Tuning a minibinder against a LysR substrate binding domain

The target was the LysR substrate binding domain protein from Entomobacter blattae.

Target sequence: MADSSLRVRRICNVRRLLVGSPEYFQKHGRPEHPNDLVHHDCLGYVYLPTPGVWRFIHEQSGETVSVVPSGRLRANNGDALTASLCAGLGIAVQPEFTIWKELETGALEAVMLDWSLPHLTLNAVMPPGTLRPARVMLVTDFLVEELRKALWAYYKYHKNRVFLP

Starting minibinder: SDDEDDEALLNLFLQMTETDDDDDDDDEEEEVDADDLSNEEAIDMLYDAIKMLENLIKKNPGNKEIVKLLKQLIENAKARIKKLMSQ

Predicted starting complex, target first:
């Protein structure tokens, strides 16, 4: 369909994390299993094809658990969502790089790390064409490499890093 | 041709989707290796990249985190231009 007529260049996979503020977790506890999320204020961000369902995969067993977070059925502004998280109003699933500064400063904390969500893929989408001019390819390659470097500098290999101080 | 190249650069956009599979569809096309560029060619490419990045920011005004990333890349490109010009 639309994808077959456009040129798509994959930039990187983007990990998603369940996050909230330390103050929120001190008051409400830290979830350890996706089913615990029924007891939490889950803030929604809905622009994915399956809004309102968070699908968790247990890293060691491969078990899959899907959760319908409460309050997720409206489109949210990304800035308002981050501010609400930092204010301790709830928890949310977020692309890691969008909150890397908050994770670094400790304003937000990632939890339930033995459960992951399917990654997002960040792509560059280019117009179709019969020719691929060197100039366009040069600039596209630069963009892809710079985005990879910026995300890689934060996105240390996710299997070991999130519980570092 | 320069008009067509400019149009192609302005029509590029970024998209995040859920990963369907291990879709490892690397571009099969021949890529231009940036390591072979002269300083002058690299500077020209960096100016083109800044133009493209500024347009991407216009296309994504409601995604503040993407905009932050794109602005940082613009600053990195500008810093690289200064370094290349000082050589």
């Amino acid at each position: 369909m639309a994808d077959s007529s456009l040129r798509v260049r994959r930039i990187c996979n983007v990990r998603r994390l369940l996050v909230g503020s330390p103050e929120y977790f001190q008051k409400h506890g830290r979830p350890e299993h996706p089913n615990d999320l029924v007891h939490h204020d889950c803030l929604g961000y809905v622009y994915l094809p399956t809004p309102g369902v968070w699908r968790f995969i247990h890293e060691q067993s491969g078990e899959t658990v899907s959760v319908v977070p409460s309050g997720r059925l409206r489109a949210n502004n990304g800035d308002a969502l981050t501010a609400s998280l930092c204010a301790g109003l709830g928890i949310a699933v977020q692309p890691e790089f969008t909150i890397w500064k908050e994770l670094e400063t400790g304003a937000l904390e990632a939890v339930m790390l033995d459960w992951s969500l399917p990654h997002l893929t960040l792509n560059a989408v280019m117009p179709p064409g019969t020719l691929r001019p060197a100039r366009v390819m040069l600039v596209t390659d630069f963009l892809v490499e710079e985005l990879r470097k910026a995300l890689w500098a934060y996105y240390k290999y996710h299997k070991n890093r999130v519980f570092l101080p | 041709s320069d008009d067509e190249d400019d149009e192609a650069l302005l029509n590029l956009f970024l998209q995040m989707t859920e990963t369907d599979d291990d879709d490892d569809d690397d571009d099969e096309e021949e890529e231009v290796d940036a390591d072979d560029l002269s300083n002058e060619e690299a500077i020209d490419m960096l100016y083109d990249a800044i133009k493209m990045l500024e347009n991407l920011i216009k296309k994504n005004p409601g995604n503040k985190e993407i905009v932050k990333l794109l602005k940082q890349l613009i600053e990195n490109a500008k810093a690289r231009i200064k370094k290349l010009m000082s050589q």

All structures and outcomes here are model predictions, and none has been tested experimentally.

The first variant was Q15H, in the binder's strand. Q15 hydrogen-bonded backbone to backbone with target N123 and rested against V125. Predicted engagement was reduced relative to the parent sequence. Histidine kept the backbone bond but lost V125, perhaps because its ring fitted less easily than flexible glutamine.

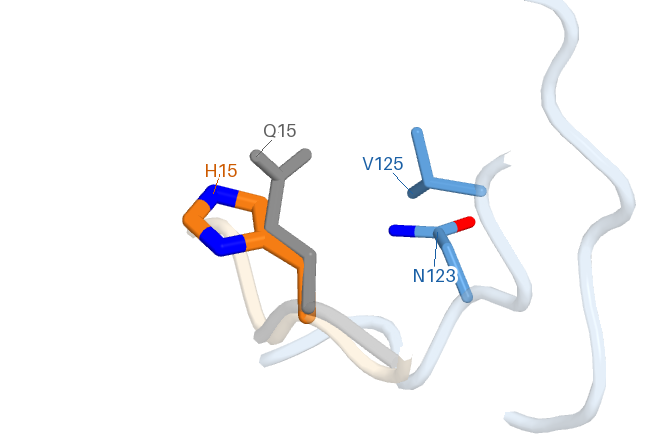
Q15H beside target N123 and V125, with the old side chain gray, the new one orange and target residues blue. These views use one predicted model apiece and draw its polar contacts as dashes; a bond that most other predictions lack is treated as absent in the text.

M45L changed a residue in the binder's second helix that nestled against target L138, V139 and F142. The computed outcome was strongly negative for binding, and the variant had no reliable pose. Both residues are hydrophobic, so this patch may need methionine's long, unbranched shape.

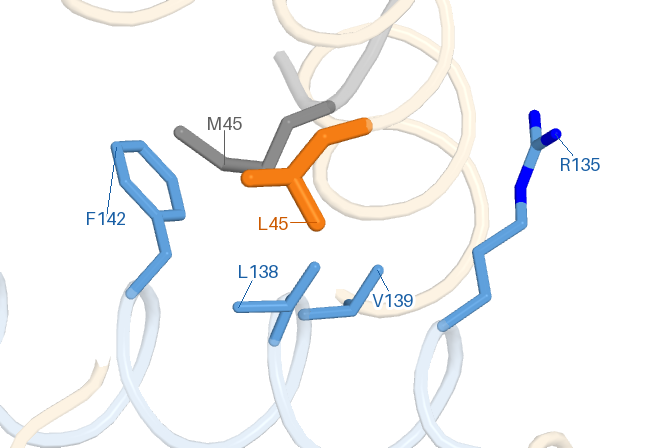
M45L with target R135, L138, V139 and F142.

Next came E31N, at a binder loop residue that only grazed target D141. Predicted binding was essentially unaffected. Asparagine brushed target R9 and D141, contacts probably too light to matter, and the parent was kept.

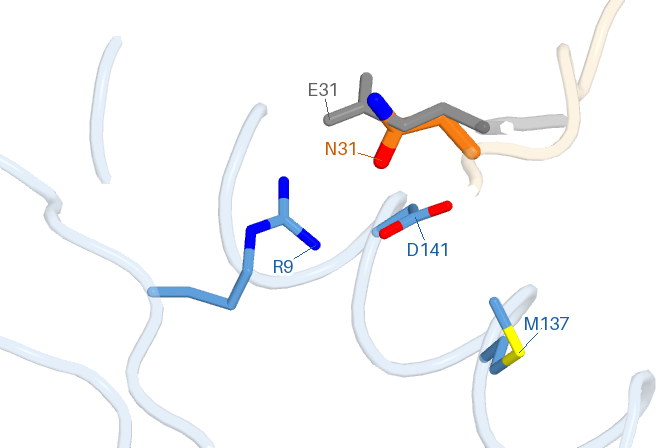
E31N with target R9, M137 and D141.

D24M replaced an aspartate in the same loop that made faint contact with target R10. This variant was predicted to bind about as strongly as the parent. Methionine found no lasting partner, and a few new contacts elsewhere brought no net gain.

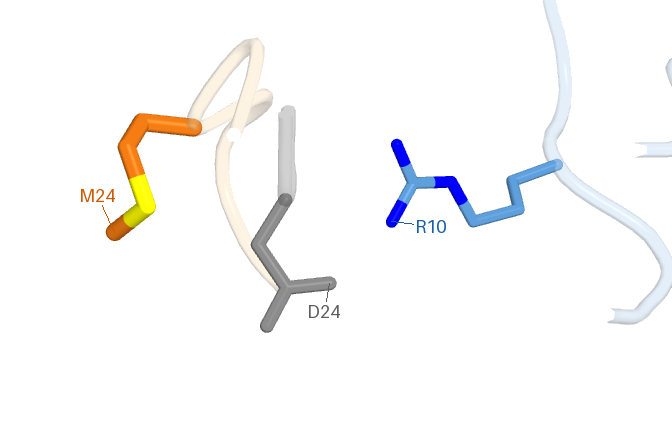
D24M near target R10.

E30D shortened another acidic loop residue, one that skimmed target M137. Modelled engagement was comparable to the parent's. The aspartate lightly met target R148 instead, while binder V32 left target L138. This loop seemed only loosely involved.

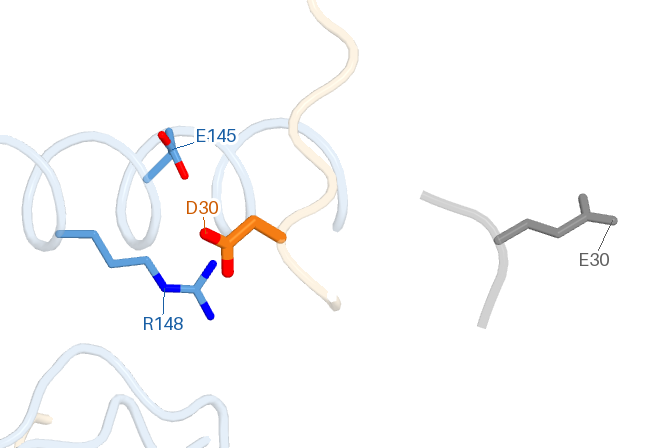
E30D with target E145 and R148, the old binder overlaid on the new pose.

Back in the strand, F13M replaced a ring that lay against target V125, the residue with which its backbone also paired. The computed outcome was flat. Methionine lost the side-chain contact but kept the hydrogen bond, suggesting that the backbone mattered more here.

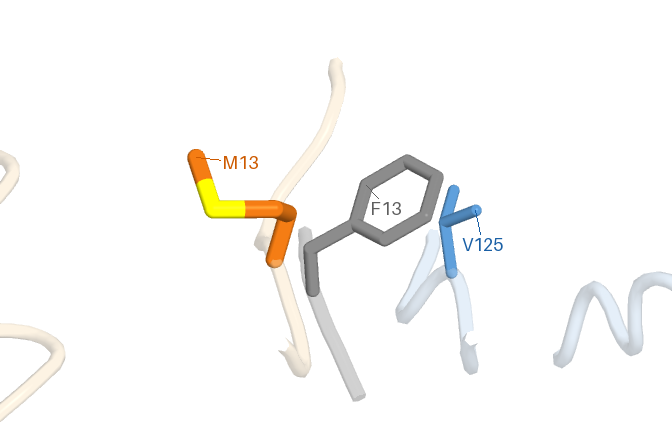
F13M beside target V125.

L9E put a charge in the binder's first helix, where leucine touched target V136 and V139. Predicted binding was diminished, and the model could not place the variant with confidence. A carboxylate would probably give up water against those valines and get little in return.

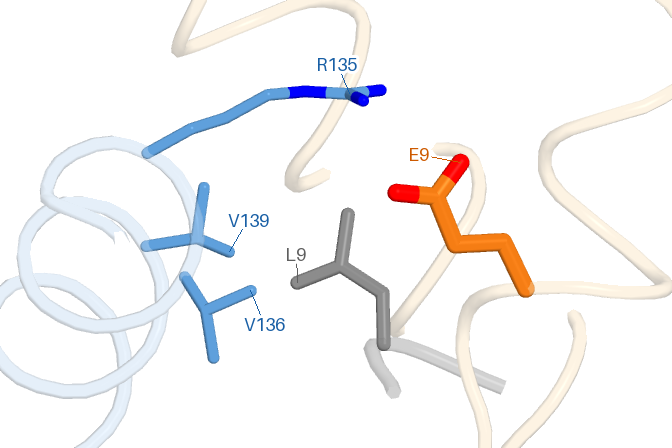
L9E with target R135, V136 and V139, the variant overlaid on the parent's pose.

M16K altered a strand residue that sat among target F97, L120 and L122. The variant was predicted to bind far more weakly than the parent, and no trustworthy pose emerged. Lysine has a similar reach to methionine, but its charged tip was probably costly in such oily surroundings.

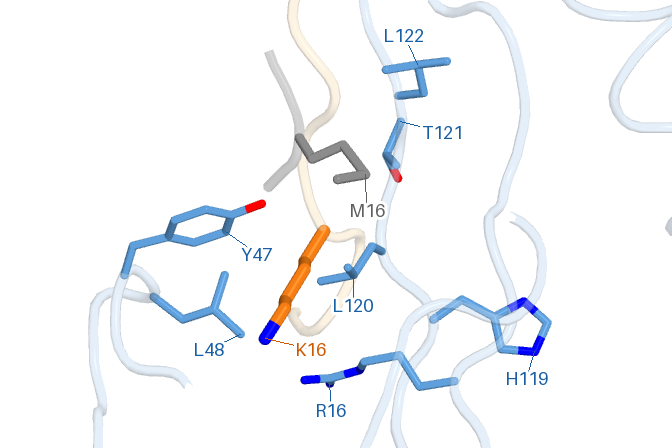
M16K with target residues including R16, L120 and L122, the variant overlaid on the parent's pose.

N63E changed the loop before the binder's third helix, where asparagine hardly reached target Y47. Predicted engagement improved greatly, and this variant became the parent sequence. Glutamate hydrogen-bonded to the backbone of target G78. Binder G62 and K64 also gained backbone hydrogen bonds to target D79, and K64 formed a salt bridge with target E102. The longer side chain, a good hydrogen-bond acceptor, seems to have anchored the whole loop.

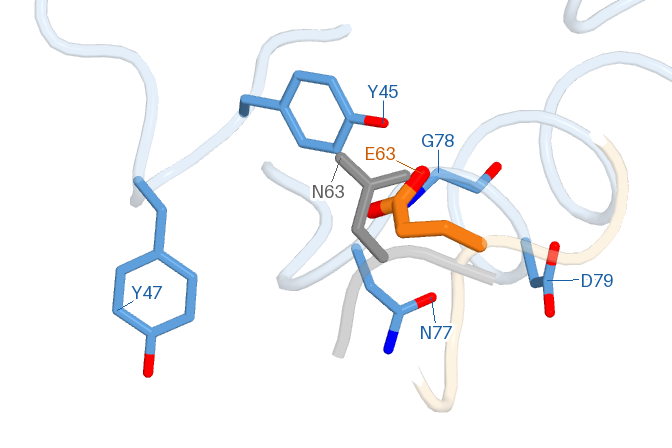
N63E with target Y45, Y47, N77, G78 and D79.

L73F enlarged a third-helix residue that leaned on target E146 and L147. Against the new parent, the computed outcome was sharply negative, with no dependable pose. The rigid ring may have been too bulky for the space between the helices.

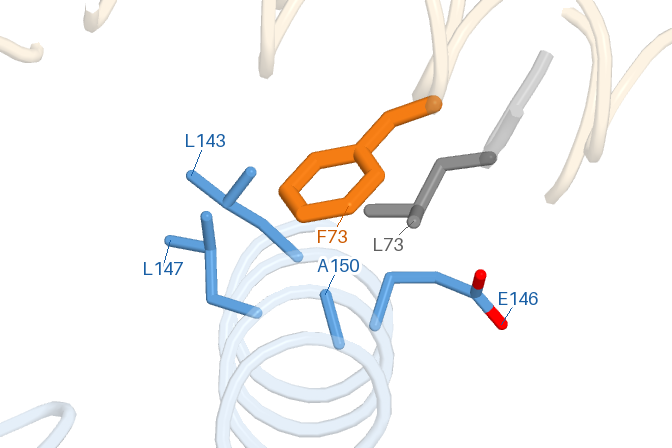
L73F with target L143, E146, L147 and A150.

A49I added bulk in the second helix, where alanine met target F142. Predicted binding was diminished. Isoleucine reached both L138 and F142, but the binder shifted: its L9 lost target V139 and its L12 lost target L143, while other contacts formed. The larger side chain probably pushed a close fit out of place.

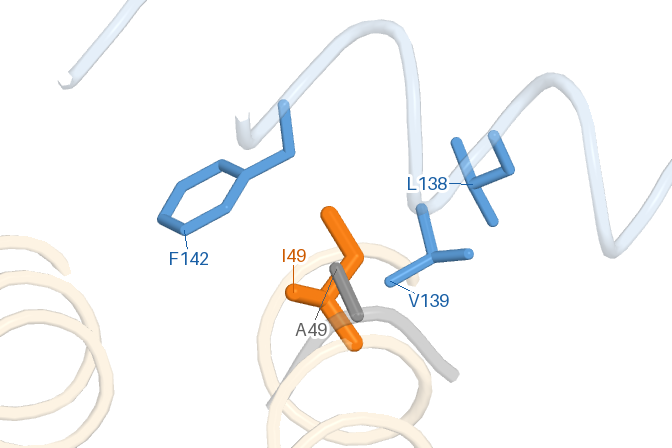
A49I with target L138, V139 and F142.

D5H removed a first-helix aspartate that, in this parent, touched target R135 and V136 and formed a salt bridge with R135. The variant was predicted to bind more weakly. Histidine made no steady target contact, probably because it lacked the negative charge that suited the arginine.

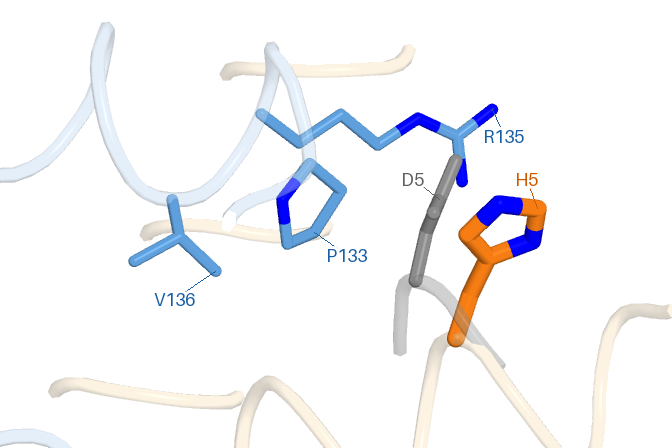
D5H with target P133, R135 and V136.

T17A trimmed a strand residue that paired with the backbone of target T121 and also hydrogen-bonded to N123. Modelled engagement improved, and the mutation joined N63E in the parent sequence. Alanine kept the backbone pairing and lost the bond to N123, while binder D5 gained contact with target P133. These changes do not clearly explain the gain, though the bond to N123 appeared dispensable.

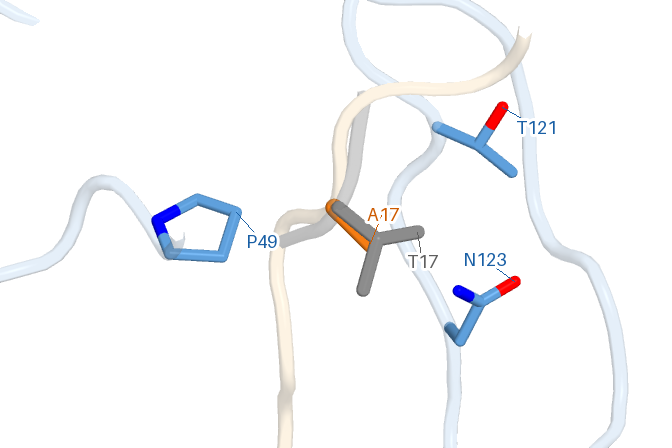
T17A with target P49, T121 and N123.

G62N added a side chain to a binder loop residue whose backbone bonded to target G78 and D79. The computed outcome was negative for binding. Asparagine touched target N77 and D79 and kept the backbone bond to D79, but lost the one to G78. Glycine's small size and flexibility may have let the loop sit closer.

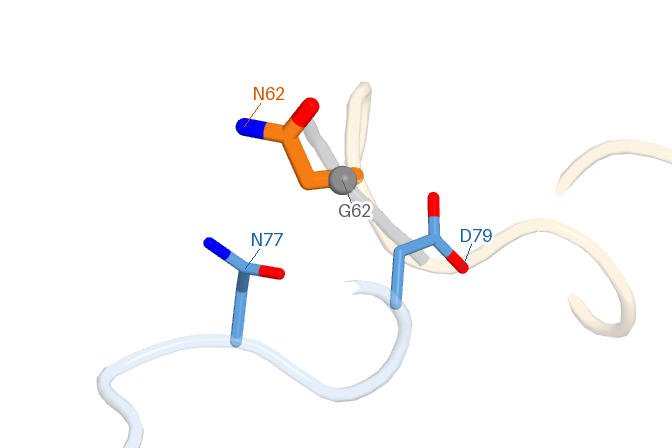
G62N with target N77 and D79.

E65A shortened a third-helix residue that rested on target T98 and hydrogen-bonded to W100. Predicted binding was about unchanged, and the parent was kept. Alanine still touched T98, but the W100 bond disappeared, as did the salt bridge from binder K64 to target E102. Both probably contributed little.

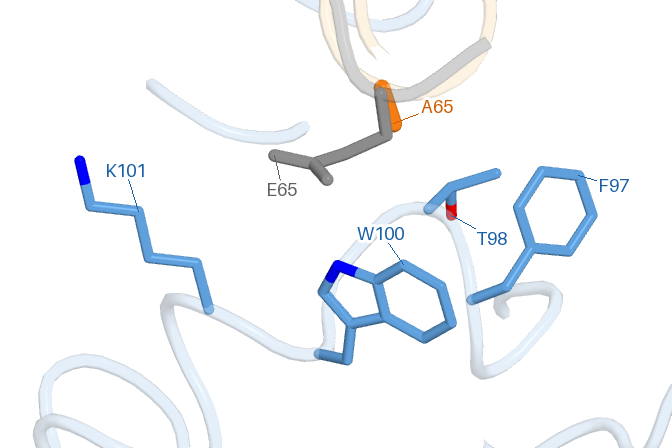
E65A with target F97, T98, W100 and K101.

K64S replaced that lysine, which also lay against target D79 and bonded to it through the backbone. The variant was predicted to bind about as well as the parent and was not carried forward. Serine kept the backbone bond and added its own hydrogen bond to D79, which may have offset the lost salt bridge, if that bridge mattered at all.

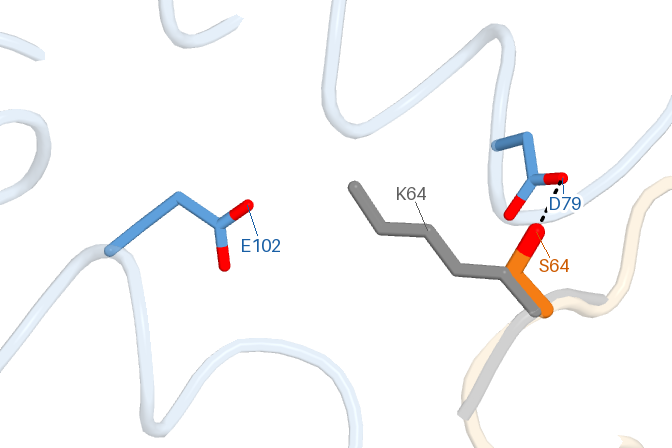
K64S with target D79 and E102.

E63N restored the binder's original asparagine in place of the glutamate that touched target N77 and bonded to the G78 backbone. Predicted engagement fell steeply. Asparagine lost both contacts and only brushed target T98. Mirroring N63E, this reversal supported the idea that glutamate's reach and charge anchored the loop.

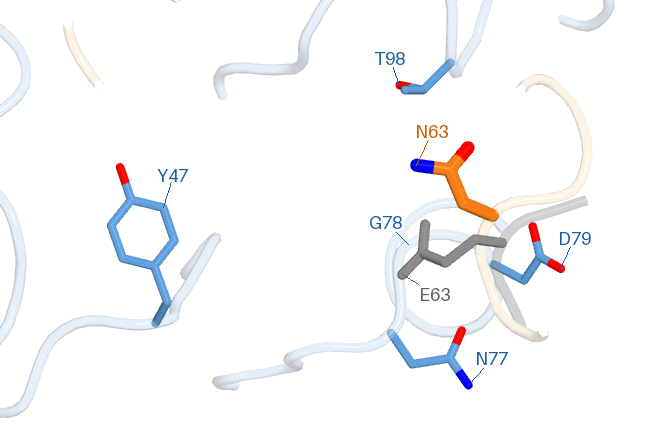
E63N with target Y47, N77, G78, D79 and T98.

The best design overall therefore carried N63E and T17A. It was predicted to bind far better than the starting minibinder, with a confidently modelled interface.

Final sequence: SDDEDDEALLNLFLQMAETDDDDDDDDEEEEVDADDLSNEEAIDMLYDAIKMLENLIKKNPGEKEIVKLLKQLIENAKARIKKLMSQ

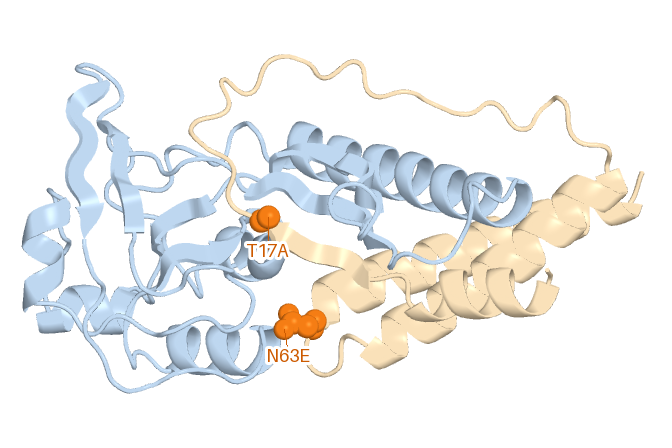
The final complex, with the target pale blue, the binder pale orange and the side chains that differ from the start as orange spheres.

For this target, the predictions favored a binder strand paired with target T121, N123 and V125, supported by well-fitted hydrophobic side chains. Binder M16 suited target F97, L120 and L122. Binder L9, M45 and a small A49 suited the helical face formed by target V136, L138, V139 and F142, and binder L73 suited the surface beside target L147. Along the strand, glutamine was preferred to histidine at 15 and alanine to threonine at 17.

The favored polar anchors were binder E63 against the target G78 backbone, with glycine at 62, and binder D5 against target R135. Binder positions 13, 24, 30, 31, 64 and 65 tolerated the replacements tried. The predictions argued against charge at 9 or 16, extra bulk at 49, 62 or 73, leucine at 45, and giving up the acidic side chains at 5 and 63.